# Fitting a minibinder to Burkholderia chorismate mutase

How can a small protein grip a surface where greasy side chains lie among charged ones? Covering nonpolar groups is generally favorable, but polar groups stripped of water need new partners. A mostly helical site on Burkholderia chorismate mutase poses this problem to a 63-residue minibinder. All structures and binding effects here are computed, not measured.

Target: MSLNNLRQRIDALDDEIIERLGARLDLVREVAVLKQQSATPVMQPGRVDEVKARCRARGAPLELRGEFVDALYDLIIGEACRIEYEAMSGNE

Starting binder: SERERKRRMHLQFARDFAAFARSSGFPVAREANMNNARRAFRFALRAGGEPDLTDEEIDRILA

Folding the sequences together gives this model.
């Protein structure tokens, strides 16, 4: 198996990762609509902790370091919250 | 008033983003979320008819 073959396969996985992040943000936009209808707060610290703990546990058998998953999801959750905030406040 | 409600909403988001940033041990994530806090804070200033502030001044208020 050549180095170039492995690089092409990594590129394909990177494409999938990006697409999944986009799909996640699409769902976040739907969540924002529901939260506006129910006056639910965007930032829910208990839910943030739950998501991070779930993803850390999910990554452990895949040999993803807990510190890496935590860092990744701090970025992902922050971006999700930014999207919800803009959706709820963007009418200004 | 509606304007005051929006100002309070933006301030709450700014505080929430700042708290989330402080909870992270990772500088890139901390800075990204602090930038979210600063943006929300500036929306609150505009909603309240208040002048802009520097990032340093905002960070100090949200500390």
């Amino acid at each position: 198996m050549s180095l170039n073959n492995l690089r092409q396969r990594i590129d394909a996985l990177d494409d999938e990762i990006i697409e999944r992040l986009g799909a996640r943000l699409d769902l976040v936009r739907e969540v924002a609509v529901l939260k506006q209808q129910s006056a639910t707060p965007v930032m829910q610290p208990g839910r943030v902790d739950e998501v991070k703990a779930r993803c850390r546990a999910r990554g452990a058998p895949l040999e993803l370091r807990g510190e890496f998953v935590d860092a990744l999801y701090d970025l992902i959750i922050g971006e999700a919250c930014r999207i919800e905030y803009e959706a709820m406040s963007g009418n200004e | 008033s509606e304007r005051e409600r929006k100002r309070r909403m933006h301030l709450q988001f700014a505080r929430d983003f700042a708290a989330f940033a402080r909870s992270s041990g990772f500088p890139v994530a901390r800075e990204a979320n602090m930038n979210n806090a600063r943006r929300a804070f500036r929306f609150a200033l505009r909603a309240g008819g208040e002048p802009d502030l520097t990032d340093e001044e905002i960070d100090r208020i949200l500390a």

Each mutant is built on the best design so far and compared with it. Residues belong to the binder unless identified as the target's.

## S24K

Problem: Loop residue S24 hydrogen-bonds to target D74. How should a lysine mutant rank?

Solution: Below the starting design in predicted binding. The mutant cannot be placed reliably on the target, so its contacts offer no explanation. S24 stays.

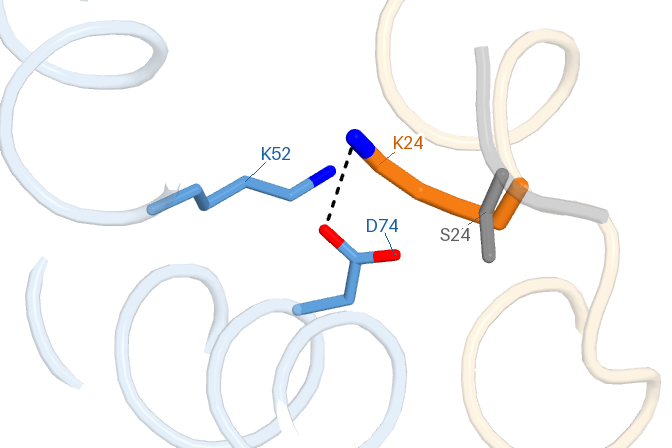
S24K beside target K52 and D74, with the old side chain gray, the new one orange and target residues blue. These views use one predicted model apiece and draw its polar contacts as dashes; the text counts only contacts that most of the models share.

## M9F and F13M

Problem: In helix 1, M9 touches target S89, and F13 touches target V42 and Y85. What happens when they exchange side chains?

Solution: Predicted binding improves, and both mutations are kept. F9 reaches target Y85 as well as S89, while M13 retains its predecessor's partners. Added aromatic packing may help, though neither mutation is tested alone.

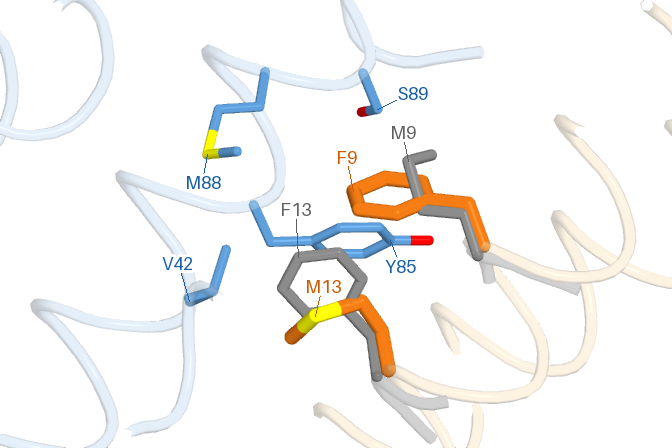
M9F and F13M with target V42, Y85, M88 and S89.

## F17Q

Problem: F17, in helix 1, lies against target M43, C81, R82 and Y85. Does glutamine give better affinity?

Solution: No, predicted affinity is poorer, so F17 stays. Q17 only grazes target C81 and R82. A new hydrogen bond from N36 to the backbone of target G78 apparently cannot replace the ring's packing.

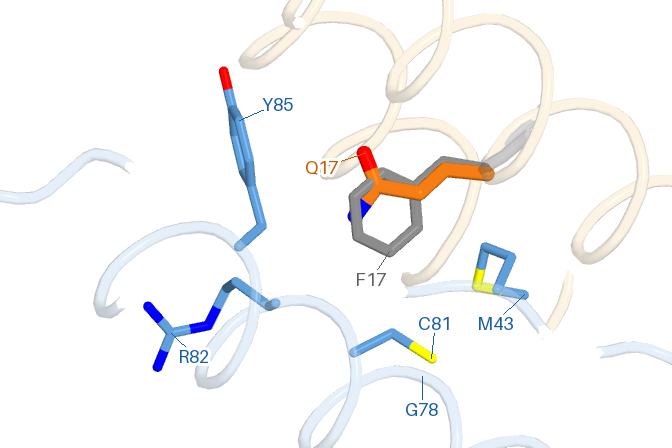
F17Q with target M43, C81, R82 and Y85.

## H10Y, F26N and F43Q

Problem: H10 in helix 1 hydrogen-bonds to target Y85, which F43 in helix 2 also touches. Loop residue F26 rests on target E67, D70 and A71. Suppose all three change: what happens to binding?

Solution: It is expected to weaken, and the set is dropped. Y10 just brushes target S89, N26 touches only target A71, and Q43 has no lasting contact. F17 also loses target M43 and Y85. Disturbed packing around that tyrosine may be responsible, but no single mutation can be blamed.

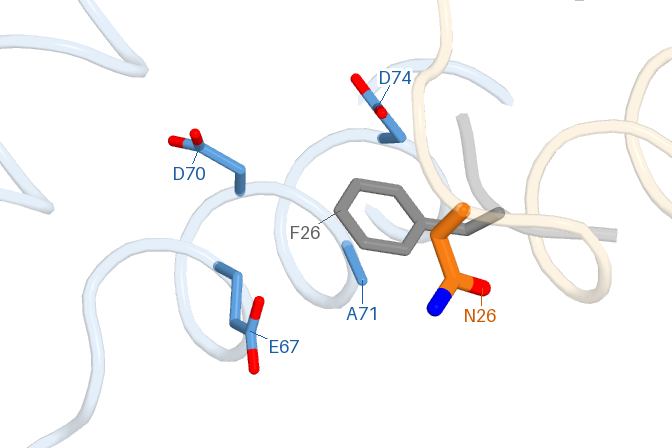
F26N with target E67, D70, A71 and D74.

## F17Q and F20T

Problem: F17 covers target M43, C81, R82 and Y85. One helical turn along, F20 meets target V48, D74, I77 and G78. Is binding impaired by replacing both?

Solution: Yes, severely in the prediction, and both rings stay. No reliable bound arrangement emerges. Smaller polar side chains plausibly leave too much nonpolar surface uncovered.

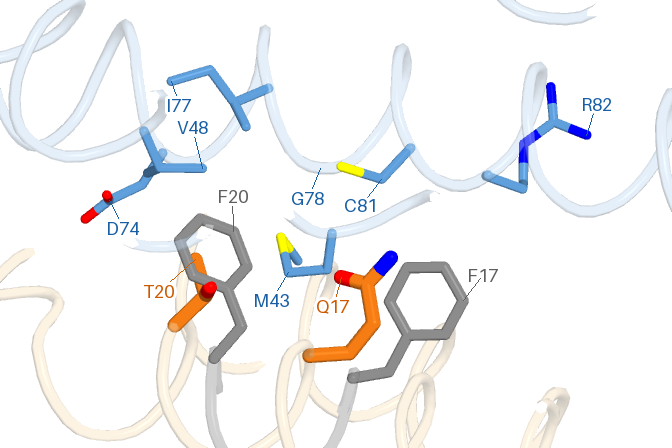
F17Q and F20T with target M43, V48, I77, C81 and R82.

## F26N

Problem: The loop's F26 touches target E67, D70 and A71. Where should F26N alone rank?

Solution: Above the best design so far in predicted binding, so it is carried forward. N26 touches only target A71, and A29 loses target D74. Despite the reduced contact, a small polar residue may suit this acidic edge better than a greasy ring.

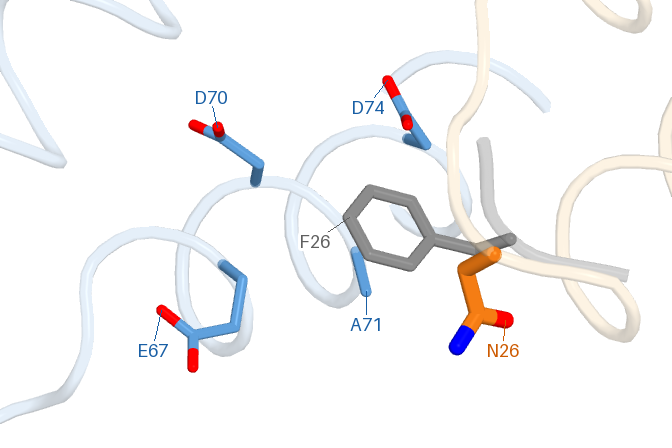
F26N with target E67, D70, A71 and D74.

## F17W, N26Q and R39K

Problem: F17 sits against target M43, C81, R82 and Y85, and N26 against target A71. In helix 2, R39 forms a salt bridge with target E86 but lies near the target's positive R82. What happens with three conservative substitutions?

Solution: Predicted binding deteriorates sharply, and none is kept. W17 and Q26 keep the same partners, while K39 makes no steady contact. S24 and N36 lose packing against target D74 and R82, respectively. The bulkier tryptophan might shift the fit, but its effect is not isolated.

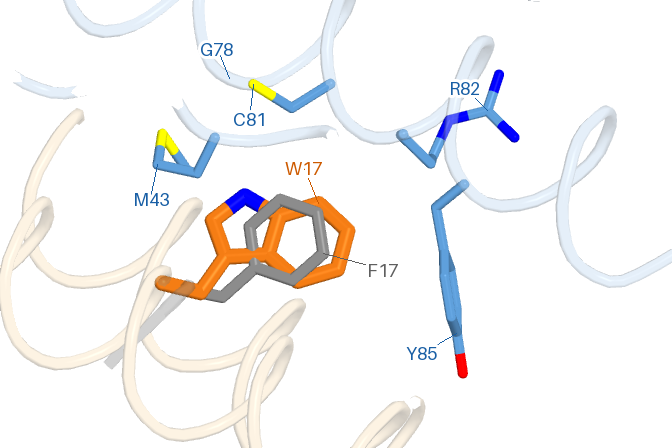
F17W with target M43, C81, R82 and Y85.

## A29F and N36T

Problem: In helix 2, A29 touches target L75 and N36 touches target R82. Do phenylalanine and threonine give better affinity?

Solution: No, computed affinity is far poorer, and both are discarded. F29 meets target D74 and L75, and T36 meets target Y85. F20 and S24 lose packing against target D74, and N26 leaves target A71. Crowding by the new ring is one possible cause.

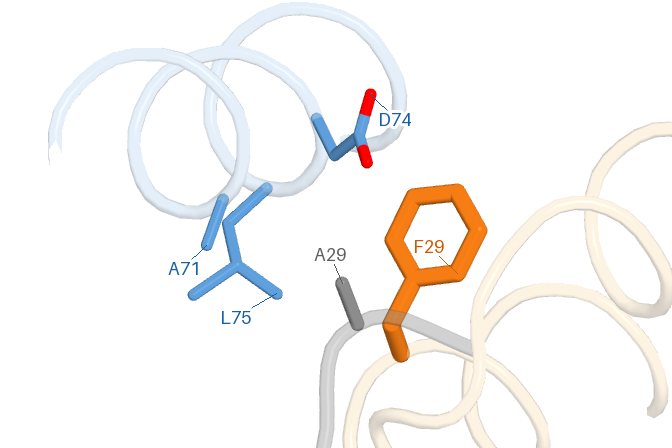
A29F with target A71, D74 and L75.

## H10Y

Problem: H10 both rests against and hydrogen-bonds to target Y85. Suppose tyrosine replaces it, with nothing else changed: how does binding respond?

Solution: It is predicted to weaken greatly, so H10 stays. Y10 touches target S89 instead, A40 loses target Y85, and S24 loses packing against target D74. The longer side chain probably cannot reproduce histidine's hydrogen-bond geometry.

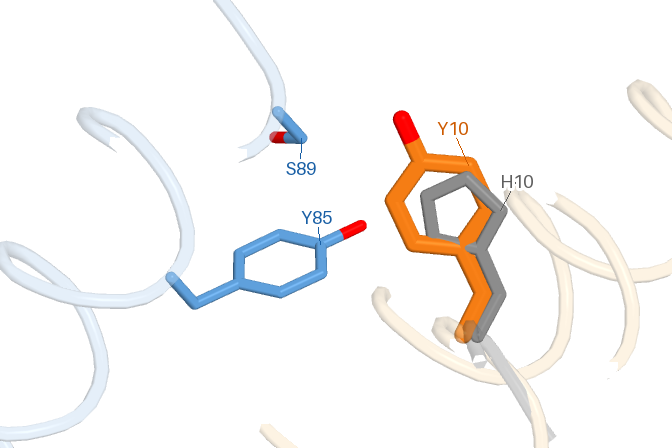
H10Y with target Y85 and S89.

## F17Q with N26 in place

Problem: F17 still contacts target M43, C81, R82 and Y85. Does glutamine impair binding now that the loop carries N26?

Solution: Yes, modelled binding is again weaker, and F17 remains. Q17 merely skims target R82, suggesting that the ring's packing matters with either loop.

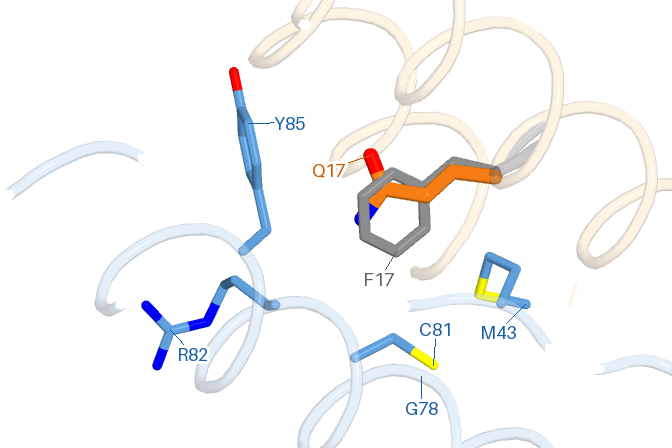
F17Q with target M43, G78, C81, R82 and Y85.

## M13E

Problem: M13, in helix 1, nestles against target V42 and Y85. How should a glutamate mutant rank?

Solution: Far below the best design so far in predicted binding, so M13 stays. E13 touches target P41 and hydrogen-bonds to target Y85 and the backbone of target V42 and M43. However, F9 leaves target Y85 and S89, and H10 loses its hydrogen bond. Satisfying the carboxylate seems to pull helix 1 out of position.

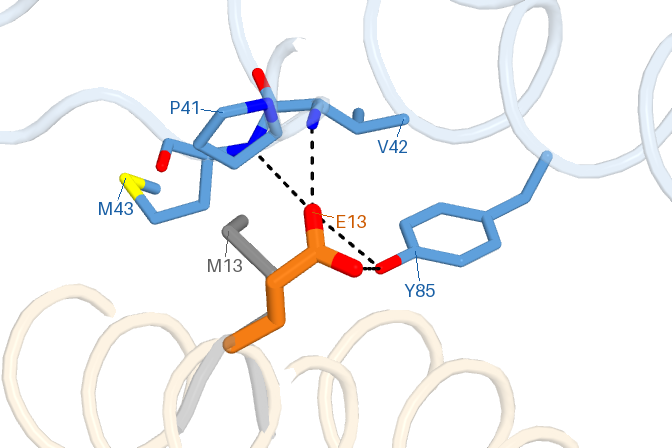
M13E with target P41, V42, M43 and Y85, with the old binder laid onto the new pose.

## F20R

Problem: F20, in helix 1, contacts target M43, V48, I77, G78 and acidic D74. What happens when the binder carries arginine here?

Solution: Predicted binding falls steeply, and F20 is retained. R20 touches target M43 and hydrogen-bonds to the backbone of target D74, while N33 loses its own bond to that backbone. A flexible, charged chain probably fills this largely nonpolar patch poorly.

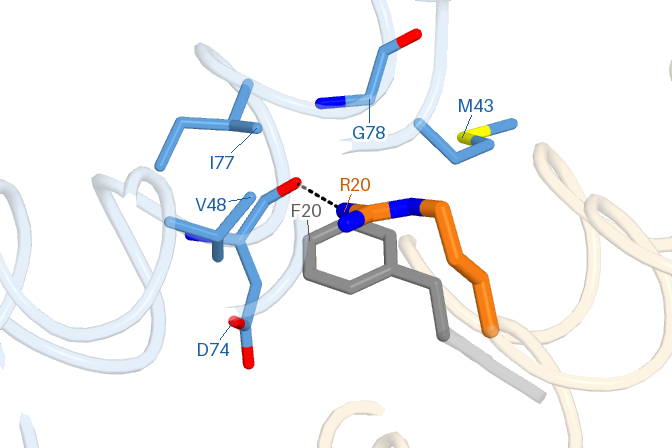
F20R with target M43, V48, D74, I77 and G78.

## F20K, N36P and F43L

Problem: F20 occupies that same patch, while in helix 2, N36 touches target R82 and F43 grazes target Y85. Do these mutations raise affinity?

Solution: No, predicted affinity is much poorer, and all are dropped. K20 keeps target M43, I77 and G78 but misses V48 and D74, and N33 again loses its hydrogen bond. P36 and L43 retain the earlier contacts. Both the lost ring and proline's tendency to disrupt helices could contribute.

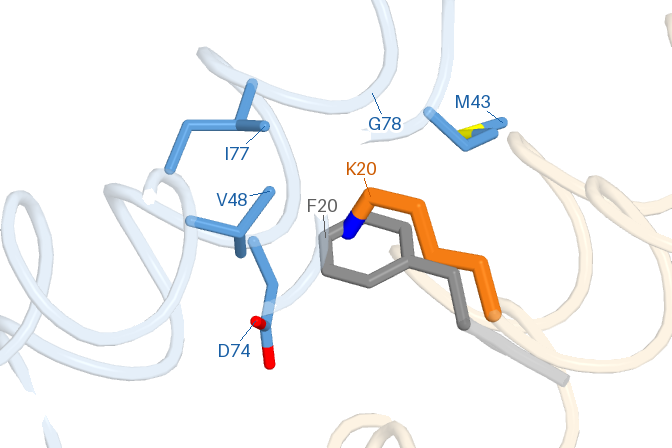
F20K with target M43, V48, D74, I77 and G78.

## N36Y, R39D and F43L

Problem: N36 touches target R82, R39 pairs with target E86 close to that same arginine, and F43 brushes target Y85. Suppose helix 2 takes these three mutations: what follows?

Solution: Binding is expected to improve, and all are kept. Y36 lies against target G78, E79 and R82 and hydrogen-bonds to that glutamate. D39 has no stable contact, and L43 still only brushes target Y85. Broader packing and relief of charge repulsion may outweigh the lost salt bridge, though their shares are unknown.

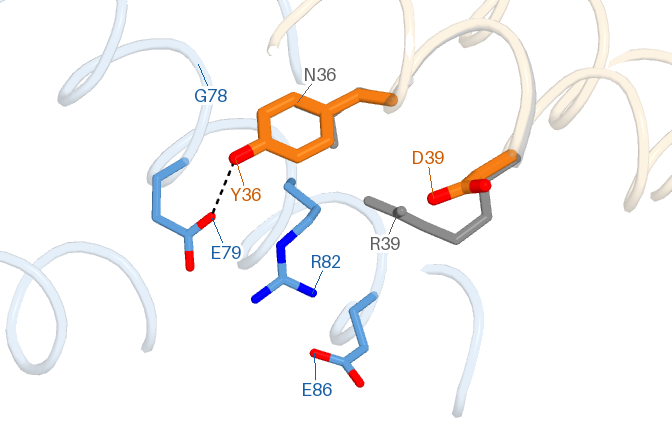
N36Y and R39D with target G78, E79, R82 and E86.

## A32F

Problem: A32, in helix 2, scarcely reaches target L75. Is binding impaired by phenylalanine here?

Solution: Not at all; predicted binding is enhanced, and F32 is kept. The ring settles against target L75, although Y36 loses packing against target E79. The gain likely comes from covering a leucine that alanine was too short to shield.

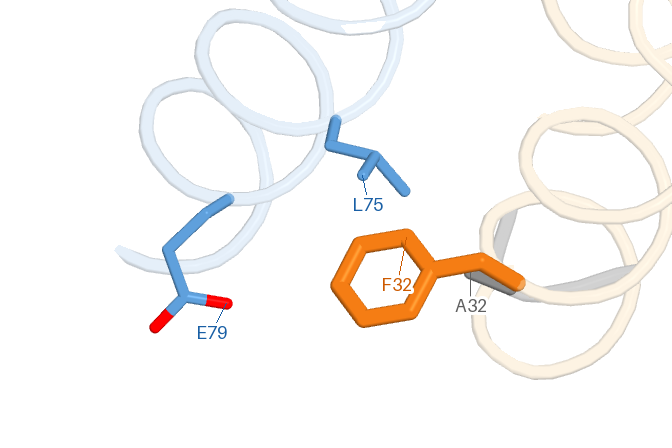
A32F with target L75 and E79.

## M13F and N33S

Problem: M13 touches target V42 and Y85, while N33, in helix 2, hydrogen-bonds to the backbone of target D74. How should a mutant that restores F13 and shortens residue 33 rank?

Solution: Far lower in predicted binding, so neither mutation is kept. F13 adds target M43, but S33 only grazes target D74 and G78. F17 loses target R82 and Y85, and Y36 loses target G78. The missing hydrogen bond, crowding beside F17, or both may be responsible.

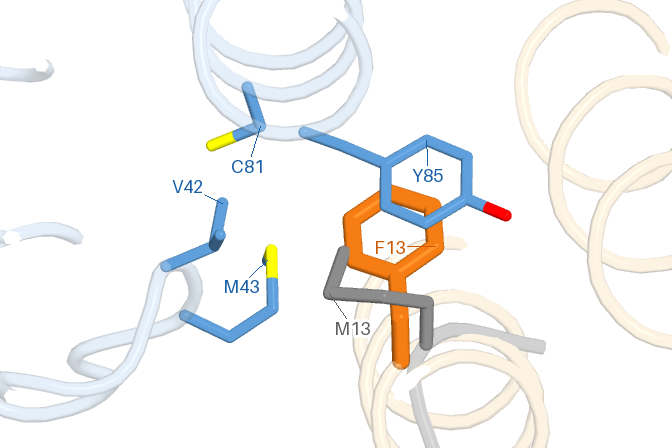
M13F with target V42, M43, C81 and Y85.

## What this target wants

The best design overall carries M9F, F13M, F26N, A32F, N36Y, R39D and F43L. It is predicted to bind far better than the start, with a confidently modelled interface.

Final binder: SERERKRRFHLQMARDFAAFARSSGNPVAREFNMNYARDAFRLALRAGGEPDLTDEEIDRILA

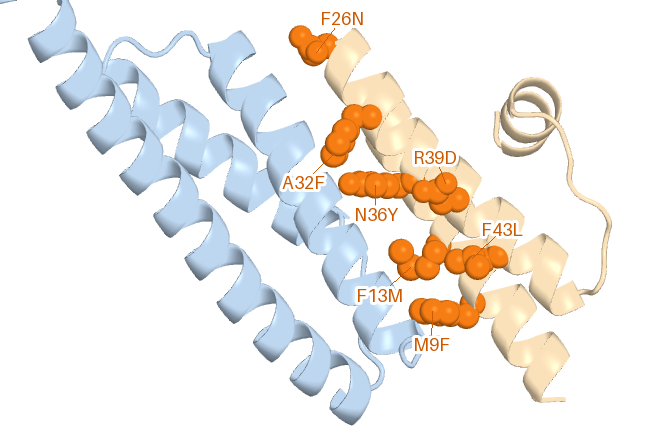
The final complex, with the target pale blue, the binder pale orange and side chains that differ from the start as orange spheres.

The predictions favor a nonpolar center on helix 1, with F17 against target M43, C81, R82 and Y85, and F20 over the patch around target V48 and I77. Around target Y85, they favor hydrogen-bonding H10 and the pairing of aromatic F9 with flexible M13.

In the loop, they prefer small polar residues: S24 at target D74 and N26 at target A71. On helix 2, they favor a ring at position 32 over target L75. Evidence from combined mutations also supports a small A29, a hydrogen-bonding N33, and Y36 reaching target E79 and R82.

They disfavor glutamine at 17, charge at 13 or 20, lysine at 24 and tyrosine at 10. At this site, a new hydrogen bond appears to be a poor trade when it costs the central packing.